# A nanobody against the Thermofilum UPF0147 protein

The target is ENM88_06095, a UPF0147 protein from Thermofilum, and the sequence used here may be just one domain of it. The binding site spans helical surfaces, the N-terminal tail and a loop, with hydrophobic side chains flanked by charged ones.

Target sequence: MAEMPIQIRQALELLKQIADDRGVPRNIRRVATESIEVLLDPKMSPGLKAATVISKLDEVSMDPNTPLFARTKIWQVTSLLEQVKDM

Starting nanobody: QVQLVESGGGLVQAGGSLRLSCAASGITSSIDAMGWYRQAPGKERELVAGIVPDIGLIYYADSVKGRFTISRDNAKNTVYLQMNSLKPEDTAVYYCAAIDFSSTDPGYWGQGTQVTVSS

Predicted complex (target, then binder):
């Protein structure tokens, strides 16, 4: 019996941290919240979920106003989801 | 296979409360996340609240924060949505959903329960 994939577990934990962190700009917290909604969408395949979240996060990670601590977490989520995107 | 059955919907006056229940049956040991979605007439289905117990994640849409509470029983087979301070804007069909993150299949949906909030 398989447990929740570690990549998904860790991605959700990091996204929740970003979404709940008042030190993160509002637009970035909103993208984190939207990413959680994508991961929780029962109509989407795992690969589509991963690709969709990566796309959303790439957009905000390129914003020079994104704080480094938030950008680091965003890159960690992206790295985790790249591992399951092709599944 | 997983089957989801919602109950607890109905007609309530604005300011009232309802408690929705979703019972899961079948091969439920694989369920990683459960949640509630709603679809108002003419709108797309939206996530209202979700729970991922293994990591302690509870999610609420901004429109329901402070008014709705999602919970799960210890057996992990039933999830609840306590809806307080209901508004006419909450009128929708509410769907229970379940996800197995290790599966390549789409998640599971219930058939929905109608919630109607009158002014």
């Amino acid at each position: 019996m398989a447990e929740m994939p570690i990549q998904i577990r860790q991605a959700l934990e990091l996204l929740k941290q970003i979404a709940d962190d008042r030190g993160v700009p509002r637009n970035i917290r909103r993208v984190a919240t939207e990413s959680i909604e994508v991961l929780l969408d029962p109509k989407m395949s795992p690969g589509l979920k991963a690709a969709t979240v990566i796309s959303k996060l790439d957009e905000v990670s390129m914003d020079p106003n994104t704080p480094l601590f938030a950008r680091t977490k965003i890159w960690q989520v992206t790295s985790l989801l790249e591992q399951v995107k092709d599944m | 296979q997983v089957q989801l059955v919602e109950s607890g919907g109905g007609l309530v006056q604005a300011g009232g409360s309802l408690r929705l229940s979703c019972a899961a049956s079948g091969i439920t040991s694989s369920i990683d996340a459960m949640g509630w979605y709603r679809q108002a007439p003419g709108k797309e289905r939206e996530l209202v609240a979700g729970i991922v117990p293994d990591i302690g994640l509870i999610y609420y849409a901004d429109s329901v924060k402070g008014r709705f509470t999602i919970s799960r029983d210890n057996a992990k087979n039933t999830v609840y949505l306590q809806m307080n301070s209901l508004k006419p804007e909450d009128t929708a069909v509410y769907y229970c959903a379940a996800i197995d993150f290790s599966s390549t299949d789409p998640g599971y949906w219930g058939q929905g329960t109608q919630v109607t909030v009158s002014s």

Numbering is sequential along each chain, without an antibody scheme. All structures are computed, and the effect of each substitution is inferred from a prediction of the interface, not measured.

Initially, the binder's CDR2 loop lies against the helices bearing target Leu12 and Glu37. Its CDR3 reaches both the tail and the loop around target Pro42, where framework residues Tyr37 and Trp109 also pack.

## CDR3 beside the target's Pro42 loop

The first design carries I99R and is predicted to bind much worse than the start. Binder Ile99 rests on target Leu40 and Pro42, whereas arginine yields no reliable bound arrangement. A long, charged side chain probably suits this nonpolar patch poorly.

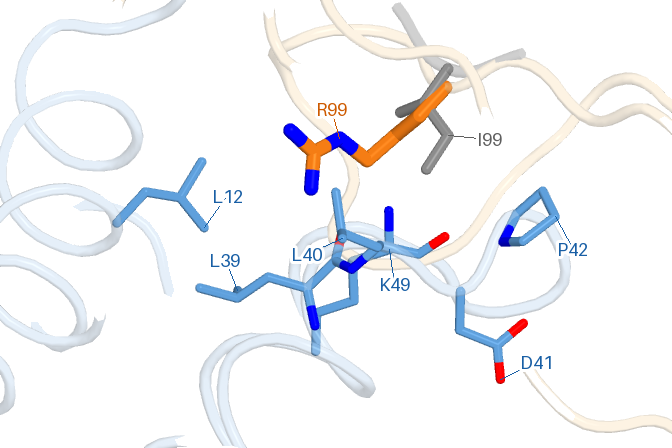
I99R overlaid on the earlier pose near target Leu40 and Pro42, with the old side chain gray, the new one orange and target residues blue. Dashes in these pictures mark polar contacts in a single prediction; the description keeps to bonds found in a majority of the models.

With I99K, predicted binding is also far worse. The complex again becomes uncertain, suggesting that the slimmer lysine shares arginine's problem: a charge is costly to shield from water.

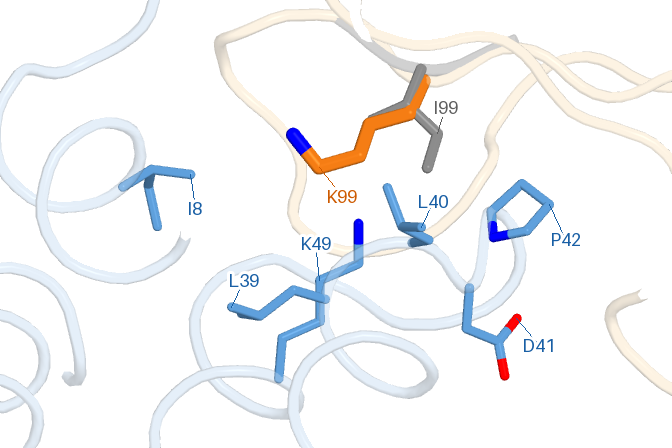
I99K superimposed on the earlier pose beside target Leu40 and Pro42.

I99L leaves predicted binding about the same. Leucine matches isoleucine in size and hydrophobicity and touches the same target residues, Leu40 and Pro42. With no clear gain, Ile99 stays.

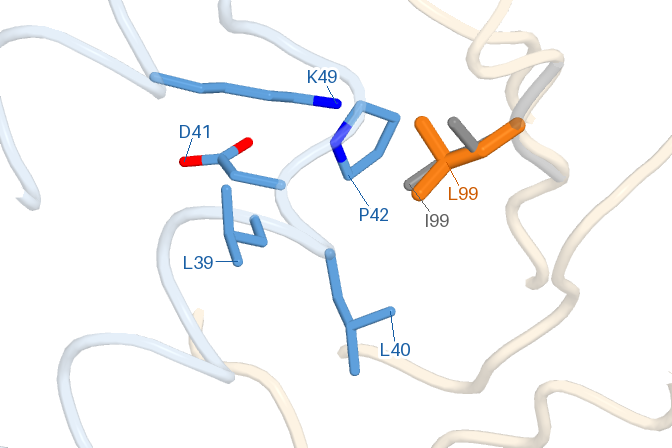
I99L next to target Leu40 and Pro42.

Pairing D54G with I99L gives a design predicted to bind much worse. Binder Asp54, in CDR2, only grazes target Met4 and Arg9, yet the variant has no dependable placement. Since I99L alone is tolerated, suspicion falls on the glycine, which removes a negative charge near Arg9 and may loosen the loop.

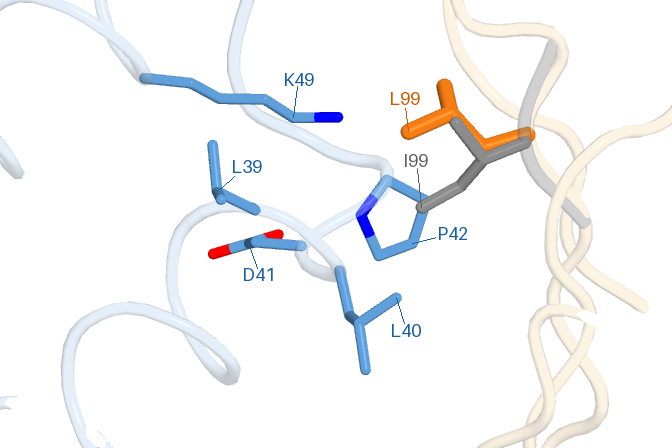
The I99L half of the pair, placed on the earlier pose by target Leu40 and Pro42.

D54H with I99L is predicted to bind worse. Leu99 keeps its usual contacts, but His54 only brushes target Met4 and no longer reaches Arg9, while binder Ser102 leaves target Pro5. Both replacements at 54 remove the acid, so its attraction to Arg9 may matter despite the light contact.

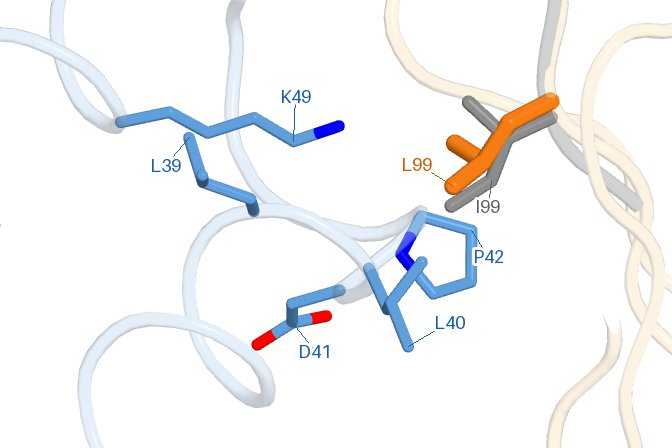
I99L in the D54H design, with target Leu40, Asp41 and Pro42.

## CDR3 between the tail and the helices

The next design, F101L, is predicted to bind far worse. Binder Phe101 sits against target Met4, Pro5, Ile8 and Leu12, and with leucine the binder finds no convincing position. The smaller side chain probably cannot span this hydrophobic surface as a ring does.

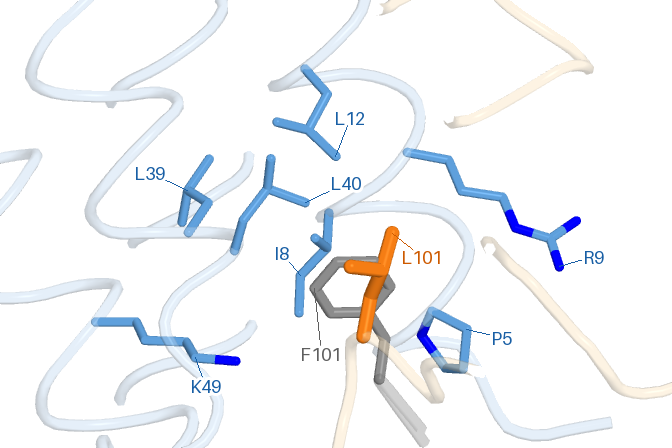
F101L among target Pro5, Ile8 and Leu12.

F101Y is predicted to bind better. Tyrosine keeps the ring's contacts, adds target Leu39 and Lys49, and hydrogen-bonds to the Leu39 backbone. Its hydroxyl plausibly supplies a polar anchor without sacrificing packing. Elsewhere, binder Val52 gains contact with target Leu12, and binder Arg45 no longer sits close to the like-charged target Lys43. This becomes the best design so far, and Tyr101 is carried forward.

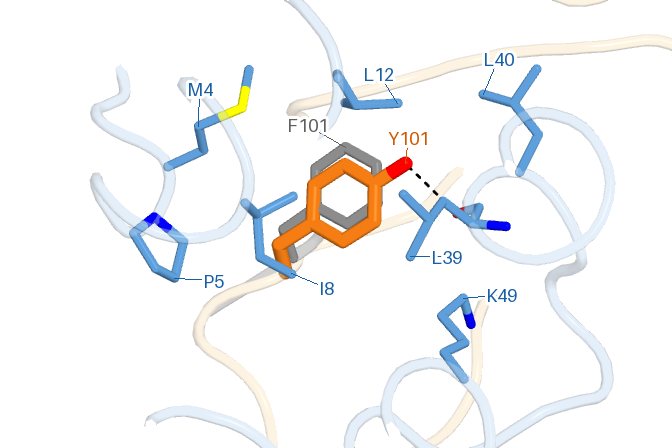
F101Y surrounded by target Met4, Pro5, Ile8, Leu12, Leu39 and Lys49.

On that background, I99M is predicted to bind worse. Methionine still meets target Leu40 and Pro42, but binder Tyr101 loses target Leu12. A longer, more flexible chain may support the neighboring ring less well than isoleucine or leucine.

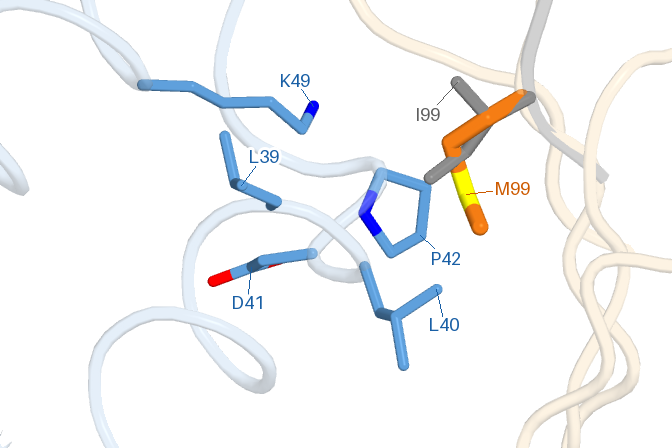
I99M alongside target Leu40 and Pro42.

## CDR2 and its neighbors on the helical face

Substituting L57F makes predicted binding much worse. Like the leucine, binder Phe57 contacts target Leu12, Lys16 and Ile36. However, binder Val52 and Tyr101 both lose target Leu12, Tyr101 also loses Leu39, and binder Arg45 returns toward target Lys43. The bulkier ring appears to shift the surrounding interface.

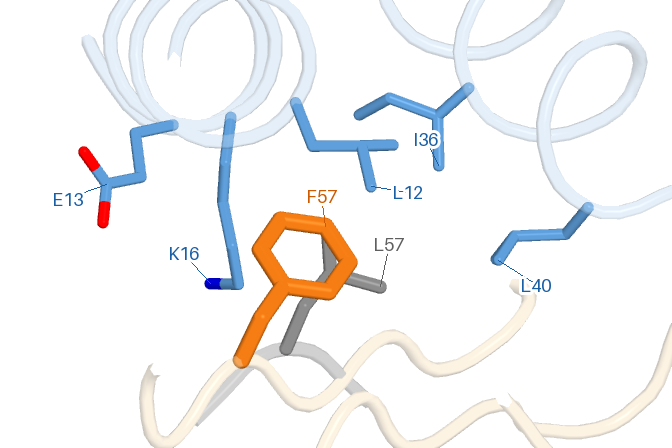
L57F against target Leu12, Lys16 and Ile36.

A design combining A33Y and V52D is predicted to bind far worse. Beforehand, binder Ala33 in CDR1 only skims target Leu40, while Val52 lies on target Met4 and Leu12. Afterward, no trustworthy pose emerges. An acid on that hydrophobic surface is a plausible cause, but this pair cannot separate the substitutions.

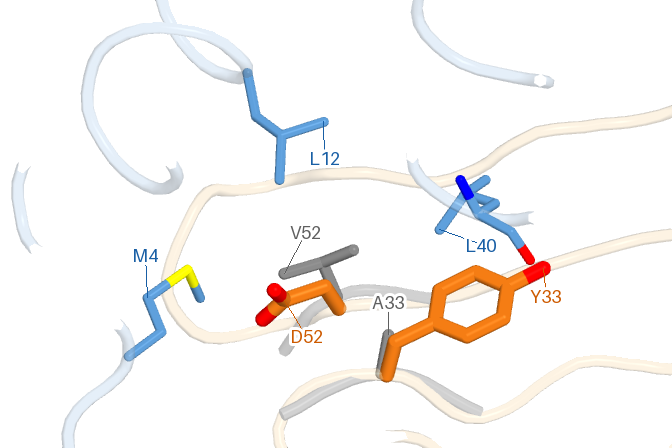
A33Y and V52D mapped onto the earlier pose near target Met4, Leu12 and Leu40.

Together, L57F and I99M are predicted to bind much worse than the best design so far. Met99 retains target Leu40 and Pro42, but Phe57 misses target Ile36, and binder Val52, Ile55 and Tyr101 all lose target Leu12. A new hydrogen bond from binder Tyr37 to the target's Asp41 backbone evidently does not compensate.

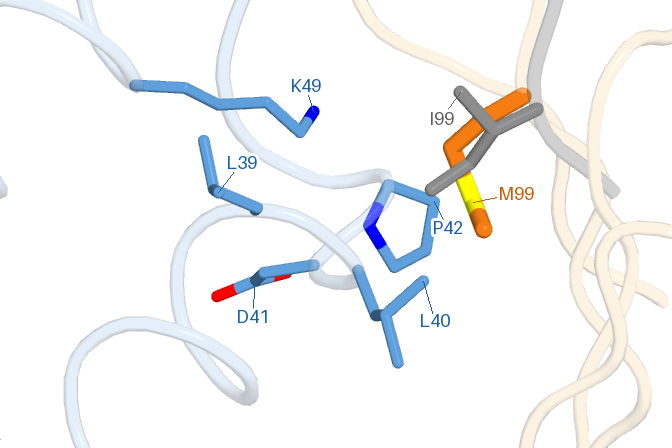
I99M in the L57F design, beside target Leu40 and Pro42.

## The rim and center of the interface

T104D makes no appreciable difference to predicted binding. Both threonine and aspartate at this CDR3 position make only glancing contact with target Ser45 and Pro46, so the charge probably stays in water. Thr104 is retained.

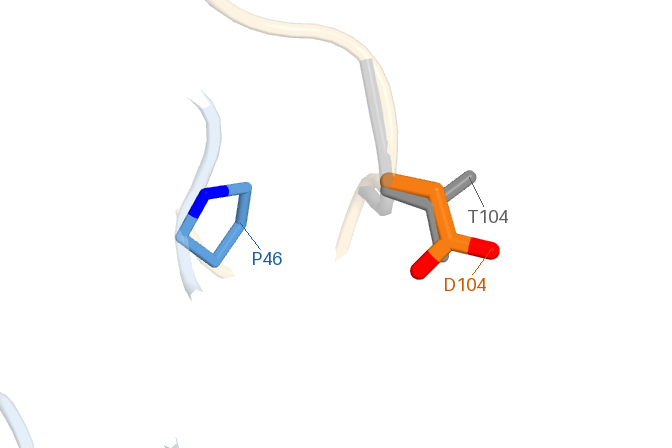
T104D near target Pro46.

The combination of A33Y and L57F is predicted to bind better. Binder Tyr33 packs against target Leu40, which alanine scarcely reached, and Phe57 holds target Leu12, Lys16 and Ile36. Salt bridges form from binder Asp54 to target Arg9 and from binder Lys65 to target Asp20, although binder Val52 and Ile55 lose Leu12 and Tyr59 loses Leu40.

Because L57F alone is unfavorable, Tyr33 makes the difference here, perhaps by filling space left when the binder shifts. A33Y is not tested alone, so whether Phe57 helps it is unknown. Both are carried forward in what is now the best design so far.

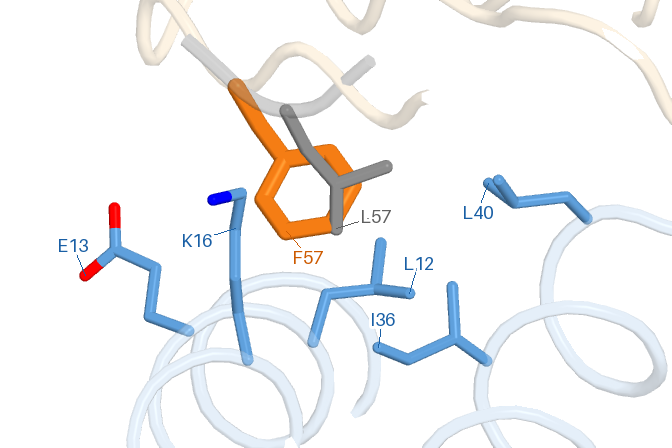
L57F in the A33Y design, with target Leu12, Lys16 and Ile36.

## CDR2 beside the target's tail

Adding V52D and D100R gives much worse predicted binding. Binder Val52 now rests on target Met4, and Asp100 has no persistent target contact. The variant cannot be placed with confidence, which could reflect lost hydrophobic packing, the charge reversal in CDR3, or both.

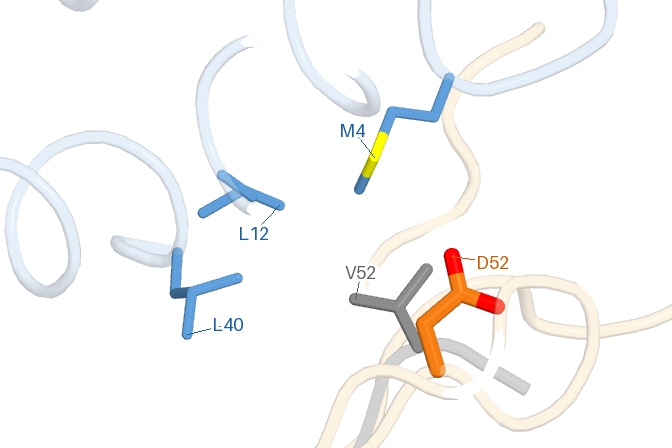
V52D from the D100R pair, overlaid on the earlier pose by target Met4, Leu12 and Leu40.

P53E with P106G is predicted to bind worse. Neither proline consistently touches the target, nor does Glu53, and Gly106 only brushes target Pro42. Contacts rearrange elsewhere: binder Ile99 gains target Leu40, for example, while binder Leu47 loses it and Tyr37 loses Pro42. These exchanges do not clearly explain the result, though removing prolines may make the loops less rigid.

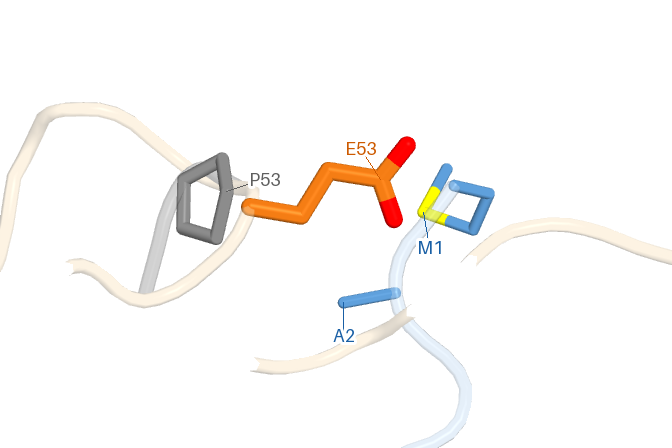
P53E near target Met1 and Ala2.

On its own, V52D is predicted to bind far worse. Valine's contact with target Met4 gives way to an uncertain complex, probably because a carboxylate fits poorly against nonpolar side chains. This substitution could account for both earlier pairs containing it, so they say little about their other members.

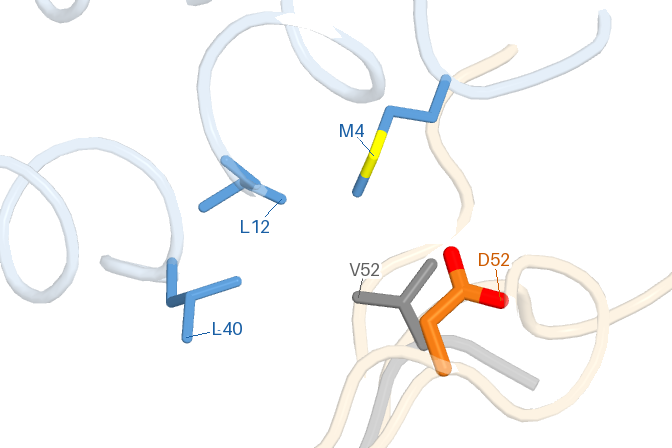
V52D alone, superimposed on the earlier pose near target Met4, Leu12 and Leu40.

## What the target wants from a binder

The best design overall carries A33Y, L57F and F101Y. It has a confidently modelled interface and is predicted to bind much better than the start.

Final nanobody: QVQLVESGGGLVQAGGSLRLSCAASGITSSIDYMGWYRQAPGKERELVAGIVPDIGFIYYADSVKGRFTISRDNAKNTVYLQMNSLKPEDTAVYYCAAIDYSSTDPGYWGQGTQVTVSS

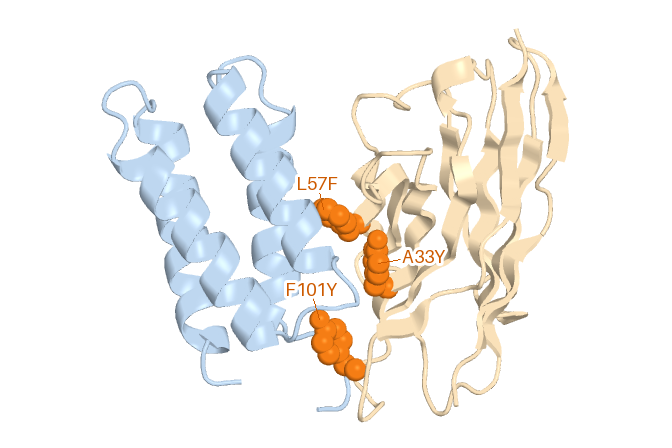
The whole final complex, with the target pale blue, the binder pale orange and the substituted side chains as orange spheres.

The predictions favor an aromatic ring at binder position 101, preferably tyrosine. In the final complex it packs against the target's tail and Pro46 and hydrogen-bonds to Lys49, so its partners shift as the design changes. Position 99 suits isoleucine or leucine beside target Pro42, and position 52 suits a small hydrophobic residue such as valine against target Met4. Tyr33 on target Leu40 and Phe57 on target Leu12, Lys16 and Ile36 are favored as a pair.

Around these, binder Asp54 and Lys65 complement target Arg9 and Asp20. The unvaried binder residues Tyr37, Leu47, Tyr59 and Trp109 cover the target from Thr33 to Lys43, with hydrogen bonds to Glu37 and the Leu40 backbone.

The predictions disfavor positive charge or methionine at 99, aspartate at 52, leucine at 101, replacing Asp54 with glycine or histidine, and Phe57 without Tyr33. They tolerate a new charge at the rim, as at 104, but favor keeping the center of the interface nonpolar and closely fitted.